Scientist: The target is single-stranded DNA-binding protein, which coats and protects exposed DNA strands.

Its sequence: MSNLNQCNFIGRLGNEPETRFTQSGKAVTNISIAISEKYKDKNTGQQVEKTEWVKIAAFDKLAEIMQEYLKKGDLVYINGKMRTNKYLDKDGKTCYSTEIIANQMQMLEGKGESSKPKVSVNNSSGVTVGDNVIQVNNNLDDFDDDIPF

The starting minibinder, 94 residues long: SAEDIAADERAIAEIKRLIAEDERLAPGSNDEEMQYIKRNLVRLEAAVEAAKHSQAPAAEQARRFRARRPLFRRLRLYLLRRKHLRKQQLRRQQ

Predicted structure:
Amino acid sequence: MSNLNQCNFIGRLGNEPETRFTQSGKAVTNISIAISEKYKDKNTGQQVEKTEWVKIAAFDKLAEIMQEYLKKGDLVYINGKMRTNKYLDKDGKTCYSTEIIANQMQMLEGKGESSKPKVSVNNSSGVTVGDNVIQVNNNLDDFDDDIPF
Amino acid sequence: SAEDIAADERAIAEIKRLIAEDERLAPGSNDEEMQYIKRNLVRLEAAVEAAKHSQAPAAEQARRFRARRPLFRRLRLYLLRRKHLRKQQLRRQQ
Repeated sequence: MSNLNQCNFIGRLGNEPETRFTQSGKAVTNISIAISEKYKDKNTGQQVEKTEWVKIAAFDKLAEIMQEYLKKGDLVYINGKMRTNKYLDKDGKTCYSTEIIANQMQMLEGKGESSKPKVSVNNSSGVTVGDNVIQVNNNLDDFDDDIPF
Repeated sequence: SAEDIAADERAIAEIKRLIAEDERLAPGSNDEEMQYIKRNLVRLEAAVEAAKHSQAPAAEQARRFRARRPLFRRLRLYLLRRKHLRKQQLRRQQ
């Protein structure tokens, strides 16, 4: 039996990344991205802009990279899966929260210098900085002299 | 800019405070991660000191400032994770 749960988004961060830790110390980062489209209202002929806000959660190394490199307003590509959680509010009312669990992220803006390197991260593969793929491991020396301060 | 240097100085102070807190929570601990944190703090301190005396154009100084931000964030994140884990360990001992 086969199923597909896969979403792709390109949008701009609406907030600074928020990182917290599980009981075991794994990083969890939350961001929201704005996805906008413009169209002409057939009744009025006026341009209308609609914006969809997408909540993204990332784990482990991807969460750390998001915290390190993303800022409010950054343009990113996100691939992930949709997950809806059910919970009770303080009044006992059933509520639902839908989020995207990120598998891959790529920063899409780099303006003429190394302060915003191209970063592409996949939970099943290495981190890409610039044009090269960087292996994801427990090596703590990956922030080296290639980027002058 | 003077504002950038002040932000650098505040970030250095925060990292130092977090290192001191980690040492209080786990005296004598100086594992591989803490050695990494301390080594890179020295690199950041040197870079900030160089920035104070730099004759580079303002655009280049701004670029170097932005380039330092991810490393500051990484060191802070590692220290906050260590703090979280140490507090969780203490709760489990209760």

Where does the binder sit?

Colleague: Its third helix lies across the target's Phe21, a loop around Gly25 and a helix bearing Glu64, Glu68 and Tyr69. Its second and third helices also meet the target's acidic tail, which ends at Phe149. All structures and outcomes here are computed, not measured, and real binding may differ.

Scientist: The first candidate changes binder alanine 59 to serine. What happens to predicted binding?

Colleague: It likely stays put. Neither side chain at this third-helix position keeps contact with the target, so the added hydroxyl has no partner there. Binder Tyr36 gains a hydrogen bond to the backbone of target Asp141, without evident benefit. The starting design remains the baseline.

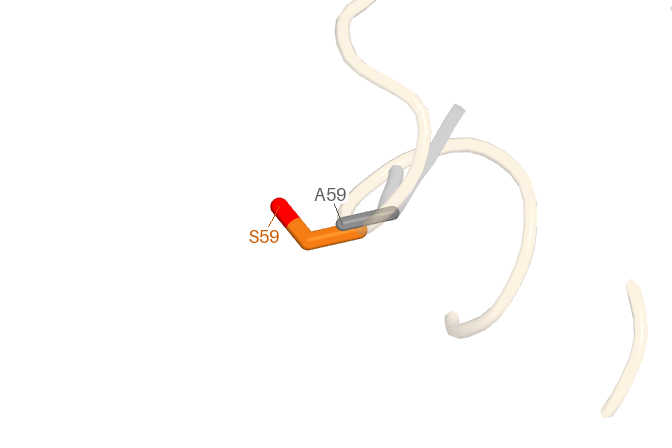
Binder alanine 59 to serine, with the old side chain gray and the new one orange; target residues, blue in close-ups, are too distant to appear here. Here and below, any dashes link polar atoms that lie close in one sampled model; the description keeps to bonds found in a majority of the models.

Scientist: Can the candidate with leucine 85 to aspartate out-bind the baseline in the predictions?

Colleague: No, it is predicted to fall far short, with no reliable pose, and is dropped. Leucine rests against target Gly25. Aspartate is shorter and charged, and probably pays too much for shedding water beside that loop.

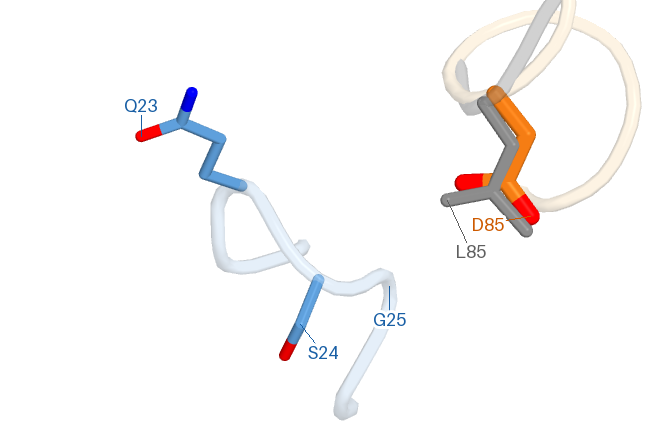
Binder leucine 85 to aspartate, overlaid on the earlier pose, with target Gln23, Ser24 and Gly25.

Scientist: With proline 70 to isoleucine and arginine 73 to asparagine, does the binder retain less predicted affinity?

Colleague: No, it is expected to hold more, and becomes the baseline. Both third-helix positions keep their partners: 70 lies against target Tyr69, while 73 touches target Glu68 and hydrogen-bonds to its backbone. Binder Arg66 gains a bond to the backbone of target Tyr69, though it also meets the like-charged target Lys71, and binder Leu77 leaves target Thr19. Replacing proline may steady the helix, but neither mutation can be credited alone.

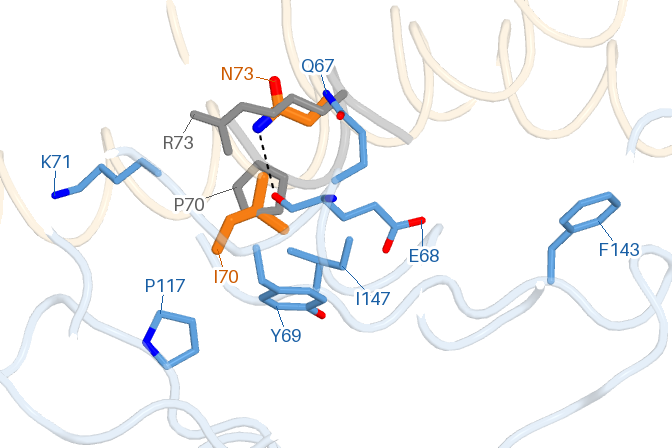
Binder proline 70 to isoleucine and arginine 73 to asparagine, with target Glu68, Tyr69 and Lys71.

Scientist: Do isoleucine 70 to methionine and leucine 71 to lysine bring about stronger predicted binding?

Colleague: No, modelled binding weakens sharply, and no dependable pose emerges. In the baseline, these positions touch target Tyr69 and Phe149, respectively. Putting a charge in that nonpolar setting may be the trouble, although the flexible methionine could contribute.

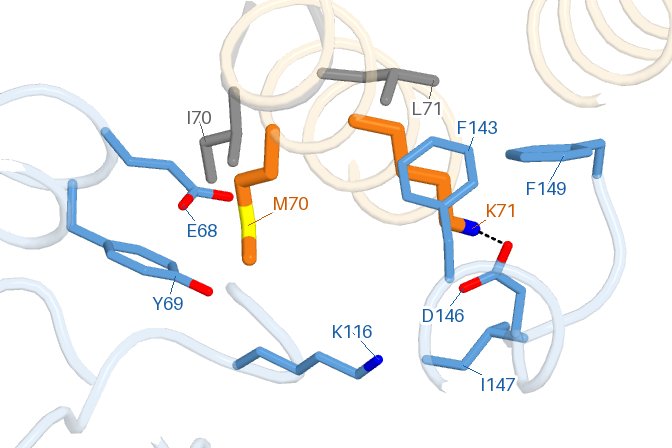
Binder isoleucine 70 to methionine and leucine 71 to lysine, with target Tyr69, Ile147 and Phe149.

Scientist: What does alanine 59 to serine do to predicted binding on the current baseline?

Colleague: It likely changes little. The position still has no lasting contact with the target, and alanine stays.

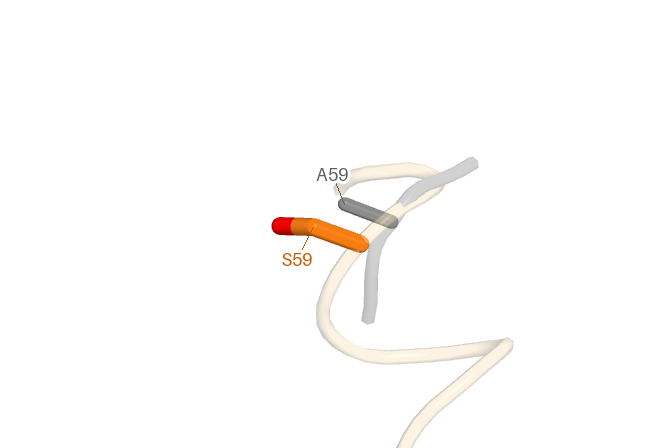
Binder alanine 59 to serine, with no target residue near enough to draw.

Scientist: Is a candidate with isoleucine 70 to phenylalanine and glutamine 88 to leucine expected to out-bind the baseline?

Colleague: No, it is predicted to fall well short and cannot be placed with confidence. Binder Ile70 sits against target Tyr69, whereas binder Gln88 only grazes target Gln23. A rigid ring might crowd position 70, but the two effects cannot be separated.

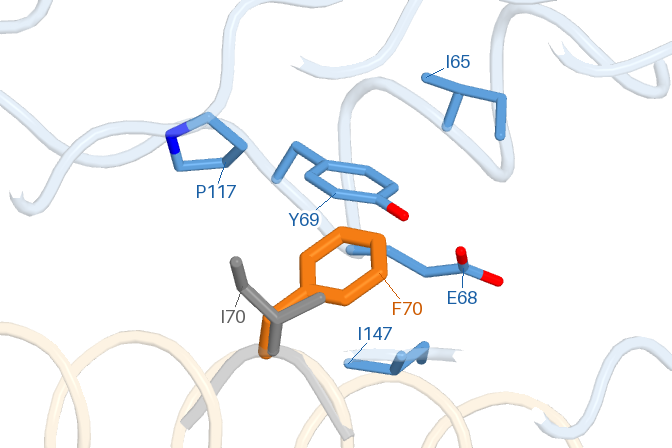
Binder isoleucine 70 to phenylalanine, overlaid on the earlier pose, with target Glu68, Tyr69 and Ile147.

Scientist: Does glutamate 32 to alanine leave the binder with less predicted affinity?

Colleague: No, computed affinity rises, and the mutation joins the baseline. This second-helix glutamate has no stable target partner. Alanine just brushes target Phe143, and binder Arg39 gains a hydrogen bond to that residue's backbone. Removing a negative charge near the acidic tail plausibly eases repulsion.

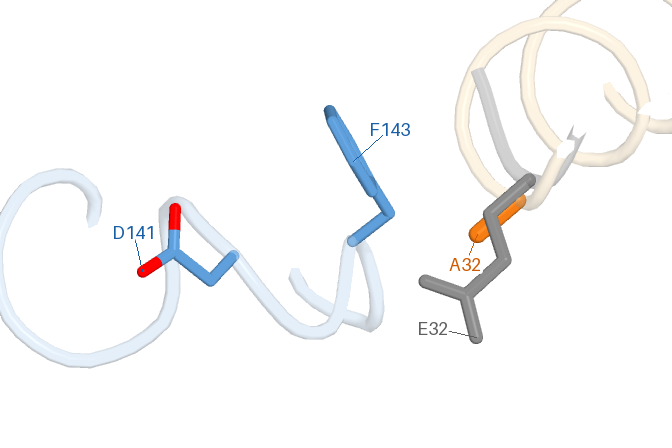
Binder glutamate 32 to alanine, with target Asp141 and Phe143.

Scientist: Do isoleucine 70 to proline and histidine 84 to tyrosine strengthen predicted binding?

Colleague: No, it is expected to weaken greatly, leaving no trustworthy pose. Binder Ile70 now touches target Glu68, Tyr69, Pro117 and Ile147. Binder His84 lies against target Phe21 and hydrogen-bonds to the backbone of target Thr22. Proline may distort the helix, and the longer tyrosine may miss that bond; either could matter.

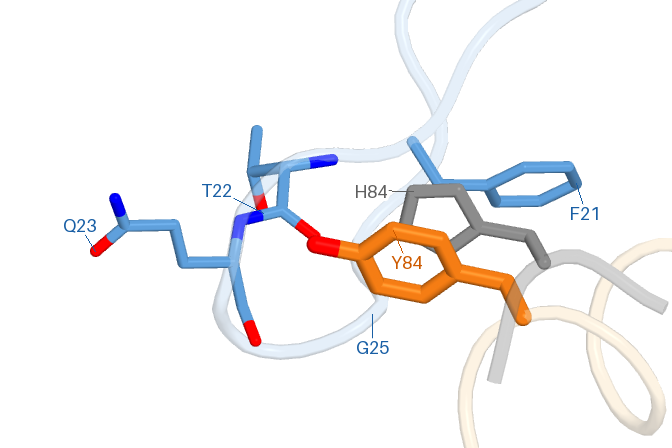
Binder histidine 84 to tyrosine, with target Phe21, Thr22, Gln23 and Gly25.

Scientist: What happens to predicted binding with asparagine 40 to threonine?

Colleague: It likely drops steeply, so asparagine stays. It only skims target Asp146, and threonine makes no lasting contact. Elsewhere, binder Glu33 loses target Phe143, and binder Arg39 and Arg43 lose hydrogen bonds to the backbones of target Phe143 and Ile147. Threonine branches close to the backbone and may disturb how the second helix meets the tail.

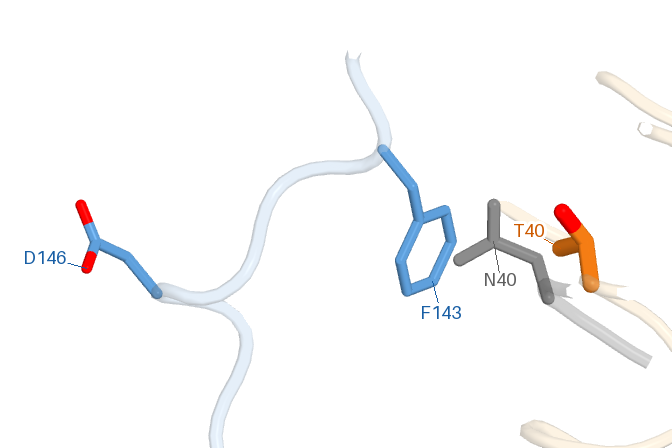
Binder asparagine 40 to threonine, with target Phe143 and Asp146.

Scientist: Can glutamate 33 to leucine beat the baseline's predicted binding?

Colleague: No, the prediction is a tie, and glutamate stays. Both side chains lie against target Phe143. Binder Leu80 and Arg81 gain contacts with target Phe21 and Gly25, while binder Arg39 loses its bond to target Phe143, so the changes may cancel.

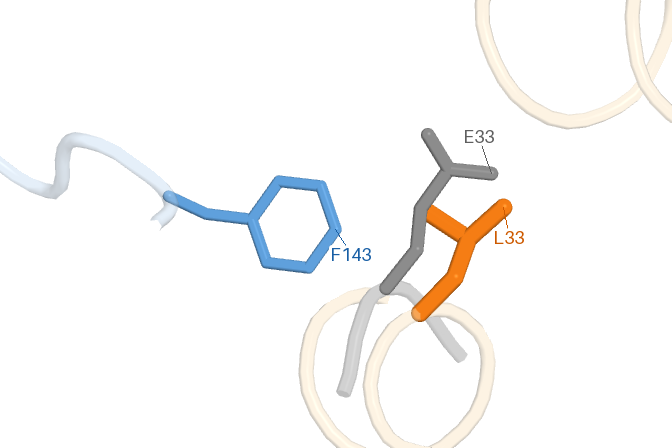
Binder glutamate 33 to leucine, with target Phe143.

Scientist: Does the candidate with tyrosine 78 to arginine retain less predicted affinity?

Colleague: No, it is expected to hold more, and becomes the baseline. Tyrosine touches target Phe143, whereas arginine has no settled partner. Binder Glu33, Tyr36 and Arg39 also lose that phenylalanine. Meanwhile, binder Leu77 gains target Gln67, and binder Arg81 hydrogen-bonds to the backbone of target Gly25. Extra positive charge near the acidic tail may help, but the contacts alone don't explain the gain.

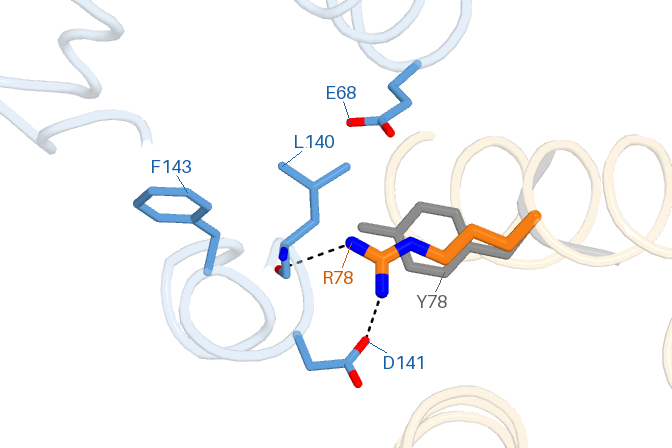
Binder tyrosine 78 to arginine, with target Glu68, Leu140, Asp141 and Phe143.

Scientist: Does arginine 74 to phenylalanine bring about stronger predicted binding?

Colleague: No, computed binding weakens severely, with no convincing pose. This third-helix arginine forms a salt bridge with target Glu68 and lies against target Ile147. Phenylalanine offers nonpolar surface but cannot pair with the charge, which probably explains the loss.

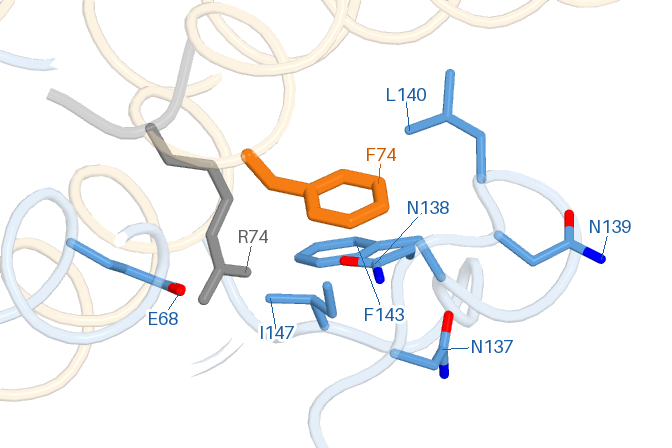
Binder arginine 74 to phenylalanine, with target Glu68, Leu140, Phe143 and Ile147.

Scientist: What happens to predicted binding with tyrosine 36 to phenylalanine and leucine 80 to methionine?

Colleague: It likely holds level, and neither is kept. Either ring at 36 touches target Asp144, and either chain at 80 scarcely reaches target Phe21. Binder Arg63 and Arg74 gain hydrogen bonds to target Pro148 and Tyr69, while binder Arg43 loses its bond to target Ile147. Both swaps largely preserve size and character.

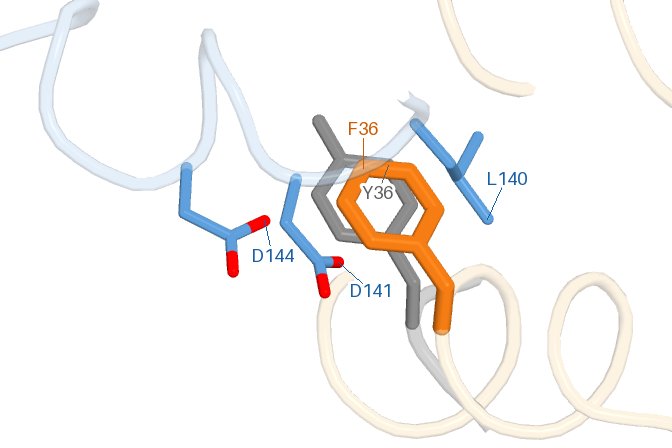
Binder tyrosine 36 to phenylalanine, with target Leu140, Asp141 and Asp144.

Scientist: Is the leucine 85 to isoleucine candidate expected to out-bind the baseline?

Colleague: No, they tie in the prediction, so leucine stays. Both cover target Gly25. Set beside the aspartate result, this suggests that nonpolar character matters more here than exact branching.

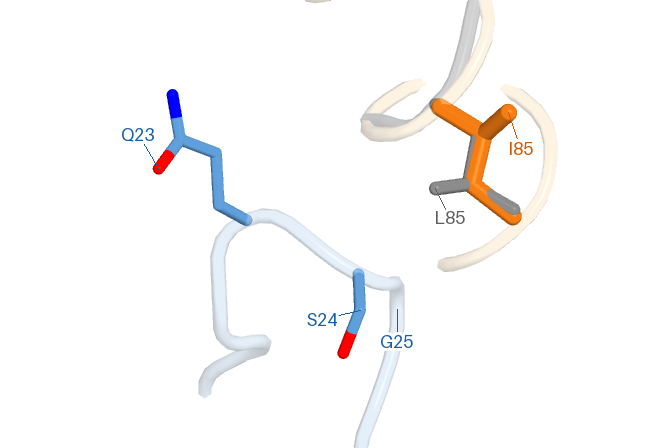
Binder leucine 85 to isoleucine, with target Gln23, Ser24 and Gly25.

Scientist: Does isoleucine 70 to serine leave less predicted affinity?

Colleague: Yes, the candidate is expected to retain less. Serine keeps target Tyr69 and hydrogen-bonds to the backbone of target Glu68, but loses target Ile147. Binder Arg68 and Arg74 also lose target Phe149 and Ile147, although binder Glu33 gains target Leu140. Serine seems too small to bridge the target's helix and tail as isoleucine does.

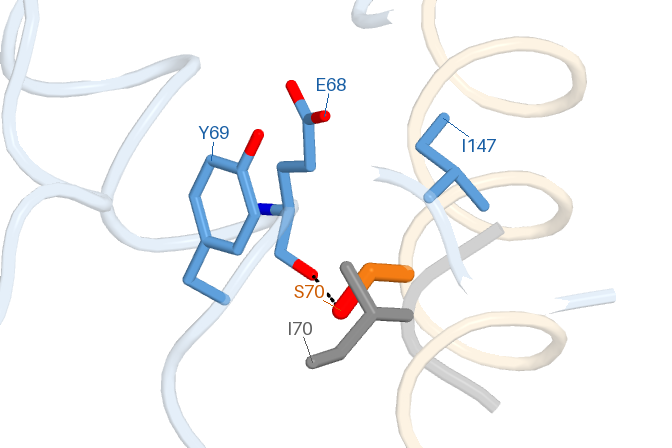
Binder isoleucine 70 to serine, with target Glu68, Tyr69 and Ile147.

Scientist: Does isoleucine 70 to arginine produce stronger predicted binding?

Colleague: No, modelled binding is far weaker, and the pose shifts. Arginine keeps target Tyr69 and forms salt bridges with target Glu113 and Asp144. However, binder positions 43, 70 and 74 all lose target Ile147, and binder Arg43 loses target Phe149. New charge pairs apparently cannot replace that grip on the tail.

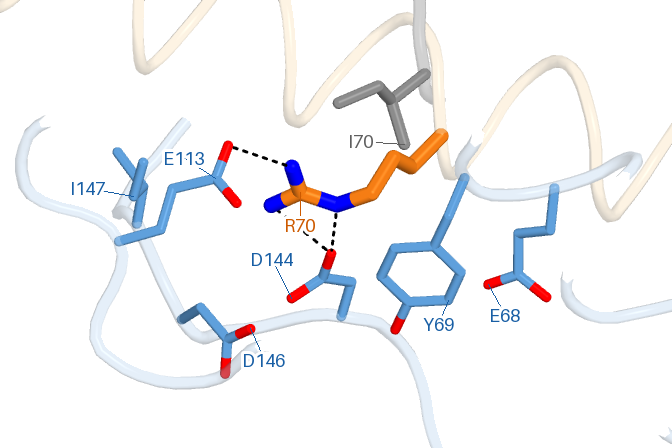
Binder isoleucine 70 to arginine, with target Tyr69, Glu113, Asp144 and Ile147.

Scientist: What happens to predicted binding with leucine 77 to phenylalanine?

Colleague: It likely goes down. The ring keeps leucine's contacts with target Thr19, Phe21, Glu64 and Gln67 and adds target Ala27, but binder Arg81 loses its bond to target Gly25. The extra bulk may nudge the third helix away from that loop.

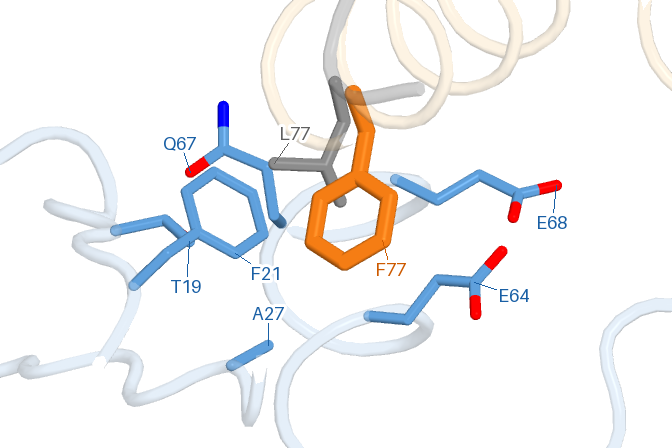
Binder leucine 77 to phenylalanine, with target Thr19, Phe21, Ala27, Glu64 and Gln67.

Scientist: Can alanine 67 to tyrosine surpass the baseline's predicted binding?

Colleague: No, a tie is expected, and alanine stays. It touches target Phe149, whereas tyrosine reaches target Pro117, Ile147 and Pro148 instead. The binder's second helix also gains contacts with target Leu140 and Asp141. The contacts don't explain why this brings no benefit.

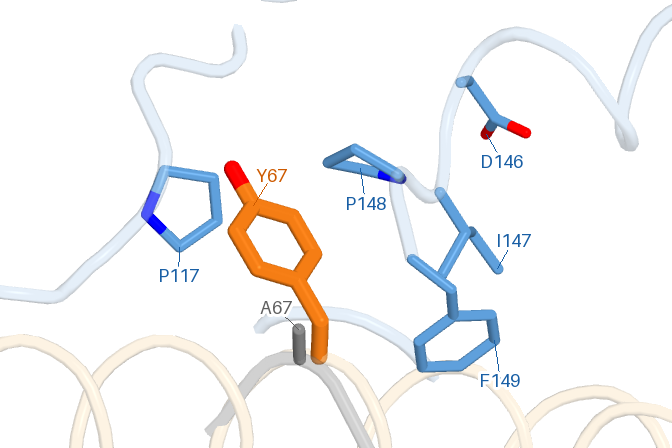
Binder alanine 67 to tyrosine, with target Pro117, Ile147, Pro148 and Phe149.

Scientist: Which design comes out best?

Colleague: The one carrying glutamate 32 to alanine, proline 70 to isoleucine, arginine 73 to asparagine and tyrosine 78 to arginine. It is predicted to bind far better than the start, with a confidently modelled interface.

Its sequence: SAEDIAADERAIAEIKRLIAEDERLAPGSNDAEMQYIKRNLVRLEAAVEAAKHSQAPAAEQARRFRARRILFNRLRLRLLRRKHLRKQQLRRQQ

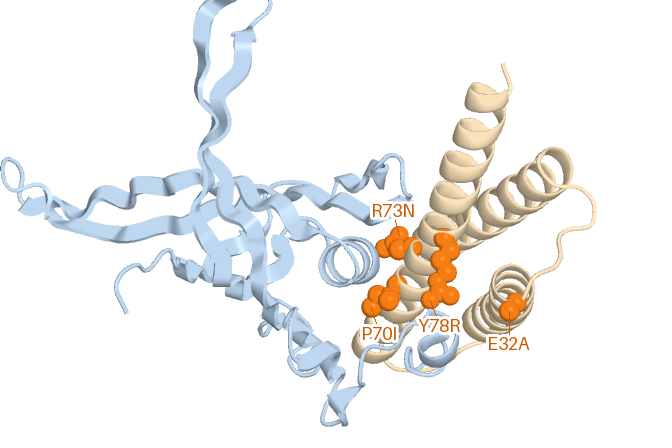
The final complex, with the target pale blue, the binder pale orange and side chains that differ from the start as orange spheres.

Scientist: So what does this target want from a binder?

Colleague: The predictions favor a helix that holds the target's folded surface and its tail together. At binder position 70 they favor isoleucine, spanning target Tyr69 and Ile147, over serine or arginine. They also favor arginine at 74 opposite target Glu68, leucine rather than phenylalanine at 77, and leucine or isoleucine at 85.

Binder Leu71 provides nonpolar contact with the tail, while binder Asn73 and His84 hydrogen-bond to the target's backbone, though none is varied alone. On the binder's second helix, Arg39 and Arg43 engage the tail, and asparagine is favored over threonine at 40.

Alanine at 32 and arginine at 78 suggest a preference for a more positive binder near the tail, although removing the charge at 33 gains nothing. Above all, the predictions argue against putting aspartate at 85, losing the salt bridge at 74, or trading contact with target Ile147 and Phe149 for new polar bonds.